Nanobody substitutions against a bacterial methyltransferase domain-containing protein

The target is a methyltransferase domain-containing protein from bacteria.

Target sequence: MDRKPEPELMDDEAQALAYAQADFSEAHDRFVALFTECFPGEPGSGVCLDLGCGPADVLVRFARAHPACRLDGVDGAPAMLALAECAVGAAHLQDRVRLIHGYLPGAELPGRDYDAVISNSLLHHLAVPAVLWETAKRYGRPGAALFVMDLLRPDTPARLDELVRRHAADAPSVLQRDFRNSLLAAYRPDEVKAQLEHAGLGSCRVSVISDRHWIAFGRL

Starting nanobody, numbered sequentially along the chain: QVQLQESGGGLVQAGGSLRLSCAASGYAISLYLMAWYRQAPGKEREFVAAILRDGSTGYADSVKGRFTISRDNAKNTVYLQMNSLKPEDTAVYYCAAALSYFRFGFLYWGQGTQVTVSS

Computed backbone of the complex, before any changes:
Amino acid sequence: MDRKPEPELMDDEAQALAYAQADFSEAHDRFVALFTECFPGEPGSGVCLDLGCGPADVLVRFARAHPACRLDGVDGAPAMLALAECAVGAAHLQDRVRLIHGYLPGAELPGRDYDAVISNSLLHHLAVPAVLWETAKRYGRPGAALFVMDLLRPDTPARLDELVRRHAADAPSVLQRDFRNSLLAAYRPDEVKAQLEHAGLGSCRVSVISDRHWIAFGRL
Amino acid sequence: QVQLQESGGGLVQAGGSLRLSCAASGYAISLYLMAWYRQAPGKEREFVAAILRDGSTGYADSVKGRFTISRDNAKNTVYLQMNSLKPEDTAVYYCAAALSYFRFGFLYWGQGTQVTVSS
């Protein structure tokens, strides 16, 4: 089925409270575990860039798993960065984590030659996916680790319905709708591979890791 | 939406202590990341302390060891115990409640309470 970009959603306290009851820790822990598996011993004492860090849940987990690493997290939403600041503070990570307000594309980051570039759940929000890949190339050092995880668009409406039933049946209707919209906005592994090839990153691999996620990984 | 009301501010001598309270209404504070921020005259609002939903806590380096954030879910209240106060702690202190939903964040502020530390 064809990709459908997400509709713009208004902030909604009822949606936010429903989300506060959800537990996304499994997927975020899996992100960190798969990075470690793909890039053993990295980034070490190097510097990692997280593109679209949001409230920093992945970023904090990554920082804990890589205790010598320094990290820059980038997000364009001021409210997300305030949430991230609280999470970094509660995790005692202010000395290793820097949060940067920046919109992609066009943001000028203070760092260059990052040893790793990571992203979780940003790509499916991008109508121009090259923004992610070109930003990673611009700021990562030659040979830096690239690791991206995102949702996989289902092949058919029946498959979409099955995924919503399987993973969101007990969630409020607003979360089911938002999950459906995210799956419709997601890219497929073959589309992601084509994006990587267009960006000169054709040596990167794309692997399906569950019924609803893929990873893209390799060297910049 | 959650509504936040700070109390417990005032004038205190250097070396003294204050306890700030942030009473929440509307929704349970257990649903939120709760934090304290402060703003001194002519400065930007800065992070002081946070308590996550799982109870883990964190502090700005300038207050670590002197300030303690805690919460009482039954009273729907967050506290900031401030010990060994210094003149540079003088600021308006704000309670904040935060949560995220996909790409959306929600951040709610109280009205603030003045803390003045005299030398």

Nothing here is measured; all structures and outcomes are computed predictions.

1. The first round tests Y101D in the binder's CDR3, where tyrosine rests against target Q15, A16, Y19 and L175 and hydrogen-bonds to D178. Per the model, Y101D probably lowers affinity. The variant has no reliable placement, plausibly because aspartate gives up the ring and brings negative charge near target D178. The starting design remains the parent sequence, the best so far.

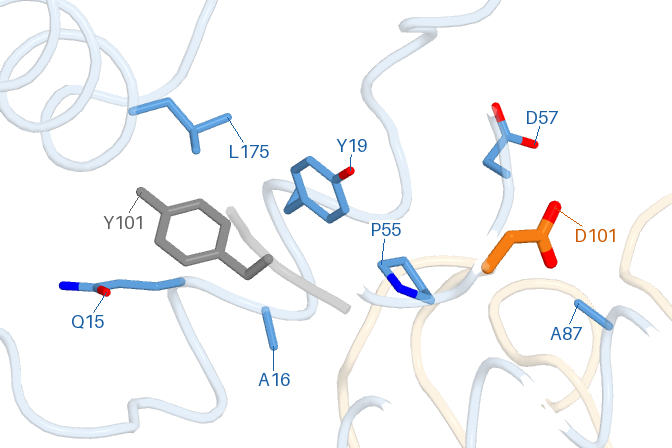
Y101D overlaid on the parent's pose, with the old side chain gray, the new one orange and target residues, including Q15, A16 and Y19, blue. Each close-up shows one of several predicted models, with close polar atoms joined by dashes; only those that persist from model to model count as bonds in the text.

2. F104Y and Y108F come together in CDR3, where F104 touches target L9 and Y108 grazes target E13. The predicted verdict is that the pair destabilizes binding. The resulting pose is uncertain, and neither substitution can be blamed individually.

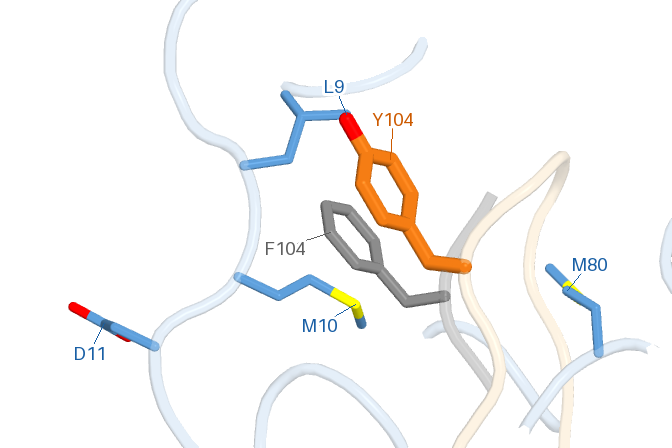
F104Y with target L9, M10, D11 and M80.

3. A98F enlarges a CDR3 alanine that sits against target L83. So here's the deal: the variant is predicted to bind worse. No dependable complex emerges, and a phenyl ring may simply not fit where a methyl group does.

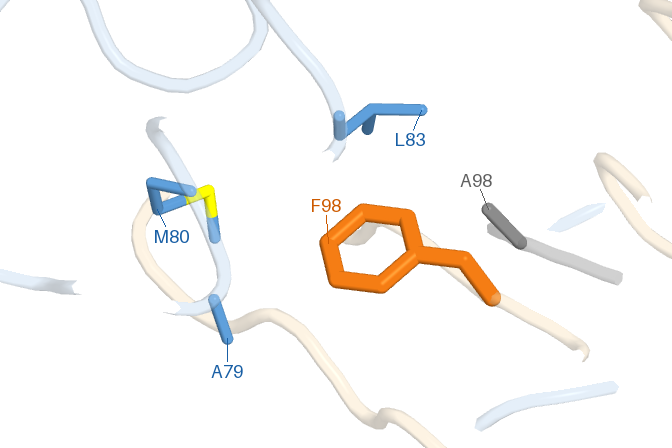
A98F with target A79, M80 and L83.

4. F104R replaces the CDR3 ring lying against target L9. This variant is expected to gain affinity, and it becomes the parent sequence. Arginine keeps the L9 contact and adds a salt bridge to target E8, while binder R103 picks up target G52 and L122. The likely benefit is a complementary charge on a chain long enough to preserve packing.

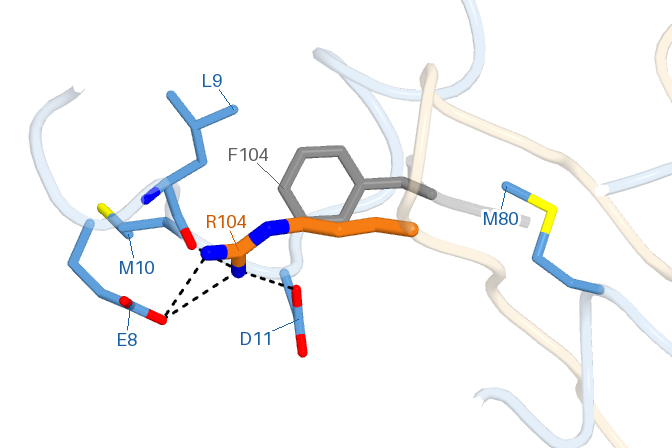
F104R with target E8, L9 and D11.

5. R103N shortens a CDR3 arginine that hydrogen-bonds to the backbone of target G52, N120 and S121 and leans on L122 and H125. Against the parent sequence, R103N loses on predicted affinity. Its contacts are unresolved, but asparagine presumably lacks the reach and charge for this site.

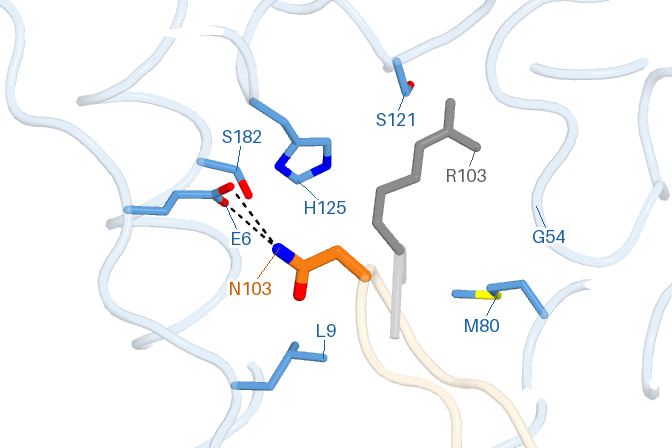
R103N with target E6, S121 and H125.

6. S100F puts a ring on the CDR3 position beside target M80. Here's what it does in the model: it sharply lowers affinity. The binder cannot be placed with confidence, perhaps because the space around serine is tight.

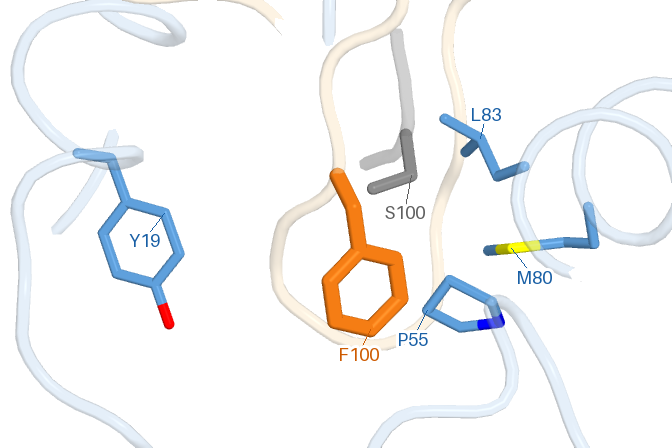
S100F with target Y19, P55, M80 and L83.

7. S100V tries a smaller, branched side chain in place of the same serine next to target M80. Per the model, it probably lowers affinity by a wide margin. Again there is no trustworthy pose, suggesting that even modest bulk, or loss of the hydroxyl, is costly.

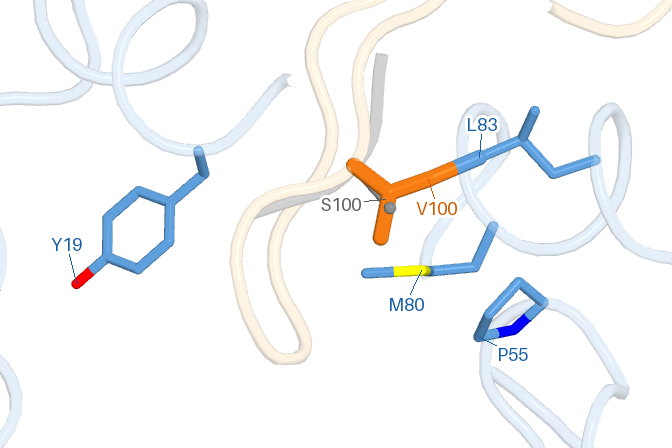
S100V with target Y19, P55, M80 and L83.

8. Y101D and F102V remove adjacent CDR3 rings, the first hydrogen-bonded to target D178 and the second touching target S121. The computed verdict is strongly destabilizing for binding, with no clear binding mode. Y101D is already unfavorable alone in round 1, but the parent differs there, so the share due to F102V is unknown.

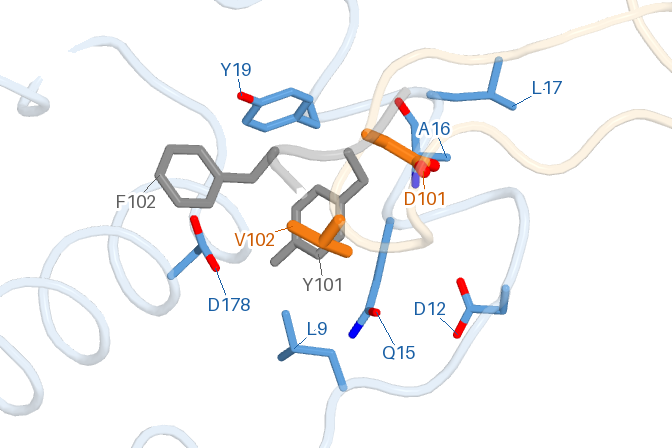
Y101D and F102V overlaid on the parent's pose, with target L9, Y19 and D178.

9. F102K swaps the CDR3 phenylalanine near target S121 for lysine. The deal with this variant is that it binds far better in the prediction, so it becomes the parent sequence. Lysine forms a salt bridge with target E6, hydrogen-bonds to S182 and the D178 backbone, and lies along L9, Y19 and H125. The site appears to suit a flexible hydrocarbon stem that delivers a positive tip to acidic and polar groups.

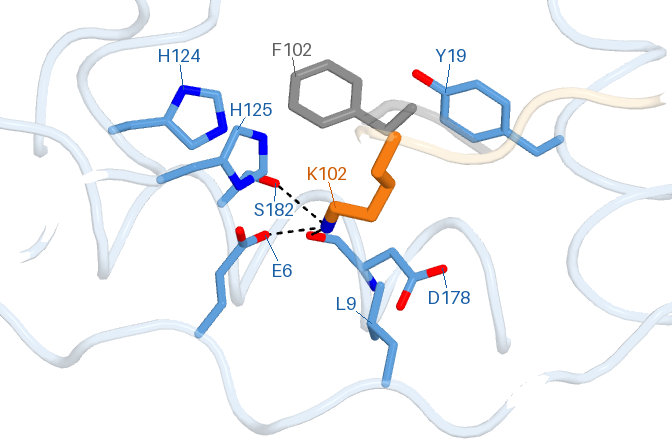
F102K with target E6, Y19, H125, D178 and S182.

10. S100L changes the CDR3 serine, which now touches target P55 and M80. The variant is expected to lose a great deal of affinity. As with phenylalanine and valine, the model settles on no convincing complex, consistent with a need for something small or polar here.

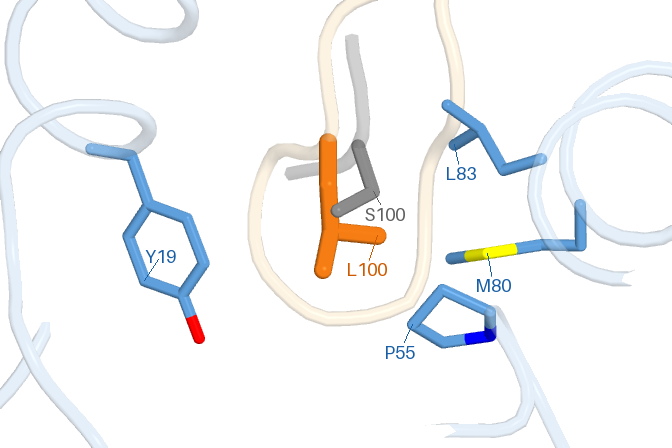
S100L with target Y19, P55, M80 and L83.

11. L31K alters a CDR1 leucine that contacts target L17 and Q21. Against the parent sequence, it loses heavily on modelled affinity. Lysine still reaches L17 but no longer Q21. A charge beside the hydrophobic L17 may be unfavorable, though the contact change alone hardly explains so large a drop.

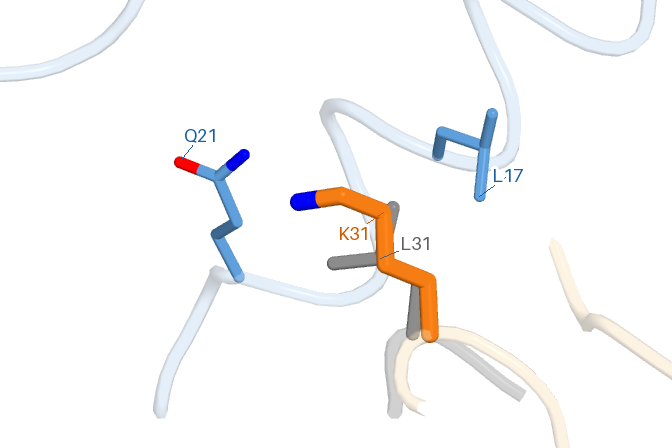
L31K with target L17 and Q21.

12. Y27K, also in CDR1, replaces a tyrosine resting on target E13 and L17. Here's what it does: it leaves predicted affinity about the same, and the parent sequence keeps tyrosine. Lysine retains L17 but makes no salt bridge to E13, and binder L107 loses touch with target A82. The ring seems dispensable, with no evident reward for the charge.

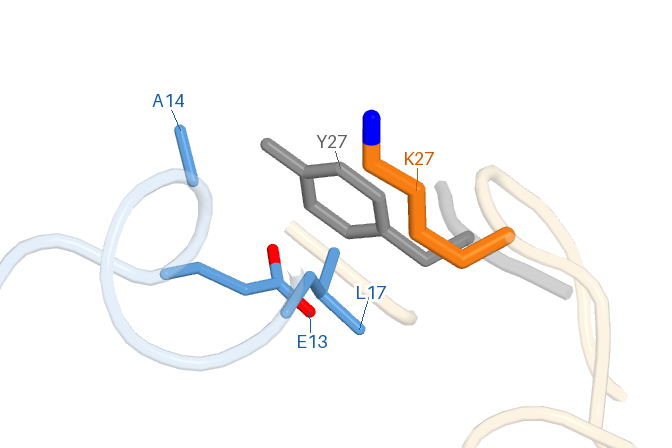
Y27K with target E13, A14 and L17.

13. A50T changes a CDR2 alanine against target C86, and Y108R changes a CDR3 tyrosine against target E13. Per the model, the pair probably boosts affinity greatly, and both enter the parent sequence. T50 keeps the C86 contact, while R108 only brushes E13. Binder Y37, L52 and F106 gain packing against target E85, C86 and E13 respectively, although losses include the hydrogen bond from binder Y101 to target D178. A snugger fit near C86 or attraction to E13 could contribute, but neither substitution is tested alone.

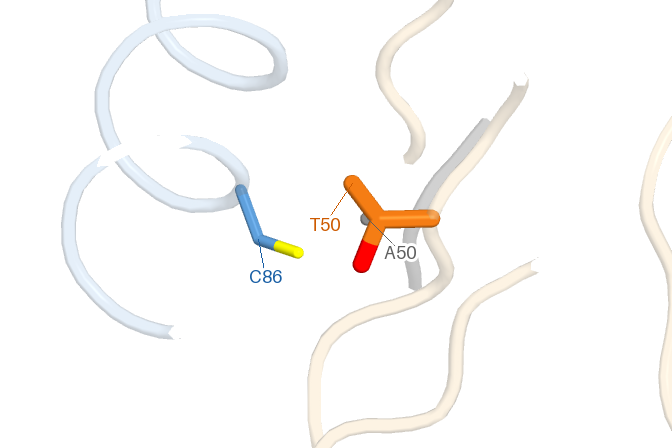
A50T with target C86.

14. R103Q replaces the CDR3 arginine, now salt-bridged to target D75 and lying against H125. The predicted verdict is destabilizing for binding. Glutamine keeps H125 but loses the salt bridge, and contacts gained elsewhere do not compensate. Together with R103N, this suggests that a neutral amide cannot stand in for a long, positive side chain.

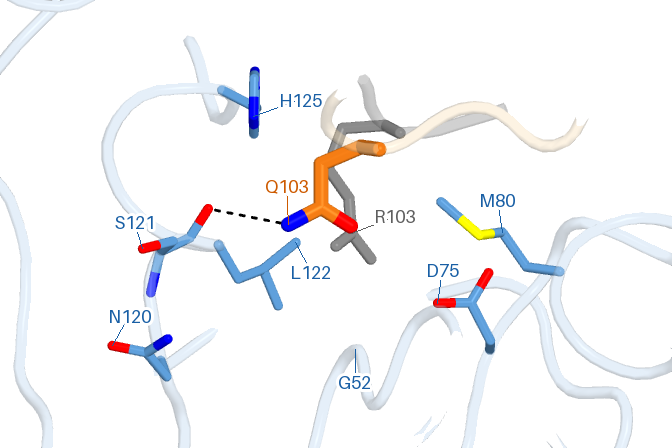
R103Q with target G52, D75 and H125.

15. L107Y enlarges a CDR3 leucine sitting on target A79 and A82. Here's the deal: the model has it binding worse. Tyrosine adds packing and a backbone hydrogen bond at target L83, and binder R108 gains a salt bridge to target E13. However, binder framework residue Y37 loses its hold on target E85, and binder F106 leaves E13. The larger ring may buy local contacts by shifting the rest of the interface.

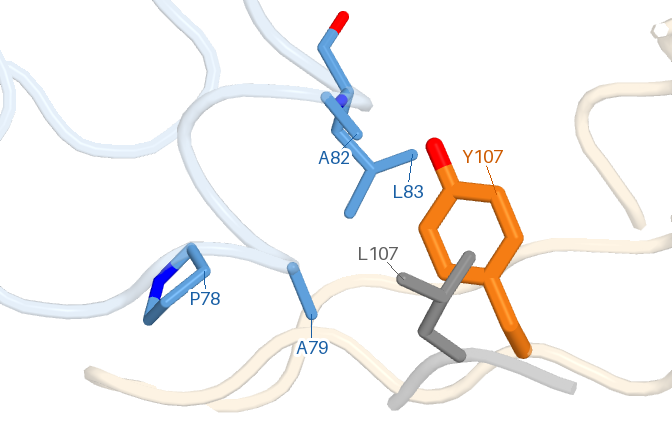
L107Y with target P78, A79, A82 and L83.

16. G58N changes a CDR2 glycine that skims target G89 and A90, and S100V changes the CDR3 serine against target P55. This variant is expected to lose much of its affinity, and its placement is unreliable. S100V could account for that, given round 7, so the effect of G58N remains open.

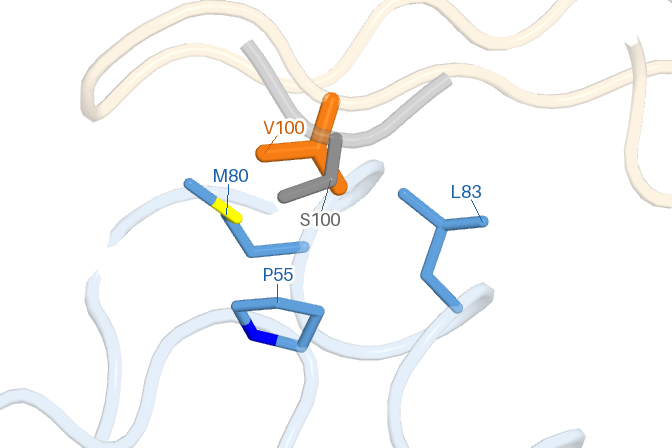
S100V with target P55, M80 and L83.

The best design is the round 13 variant, carrying A50T, F102K, F104R and Y108R. It has a confidently modelled interface and is predicted to bind far better than the start.

Final sequence: QVQLQESGGGLVQAGGSLRLSCAASGYAISLYLMAWYRQAPGKEREFVATILRDGSTGYADSVKGRFTISRDNAKNTVYLQMNSLKPEDTAVYYCAAALSYKRRGFLRWGQGTQVTVSS

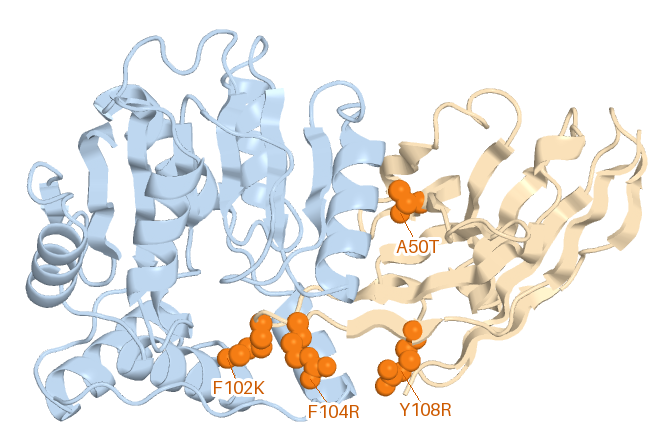
The final complex, with the target pale blue, the binder pale orange and side chains that differ from the start as orange spheres.

The predictions favor long, positive side chains in CDR3. Binder K102 pairs with target E6 and D178, and binder R103 with target D75. Arginine is also preferred over phenylalanine at binder position 104, although its bridge to target E8 is absent from the final model. Alongside these charges, the binder does best with a small serine at 100 against target P55 and an aromatic Y101 against target A16 and Y19.

Around that core, the modelled interface relies on closely fitting, mostly nonpolar contacts with the target's helices. Binder L31 and L99 cover target L17, binder A98 meets target L83, and binder L107 sits on target A79 and A82, while binder Y37 hydrogen-bonds to target E85. The binder's T50 and R108 are favored as a pair, and position 27 tolerates lysine.

The predictions argue against larger hydrophobic residues at binder position 100, aromatic rings at 98 or 107, aspartate at 101, neutral amides at 103 and lysine at 31. Added positive charge appears most useful where it can reach an acidic partner.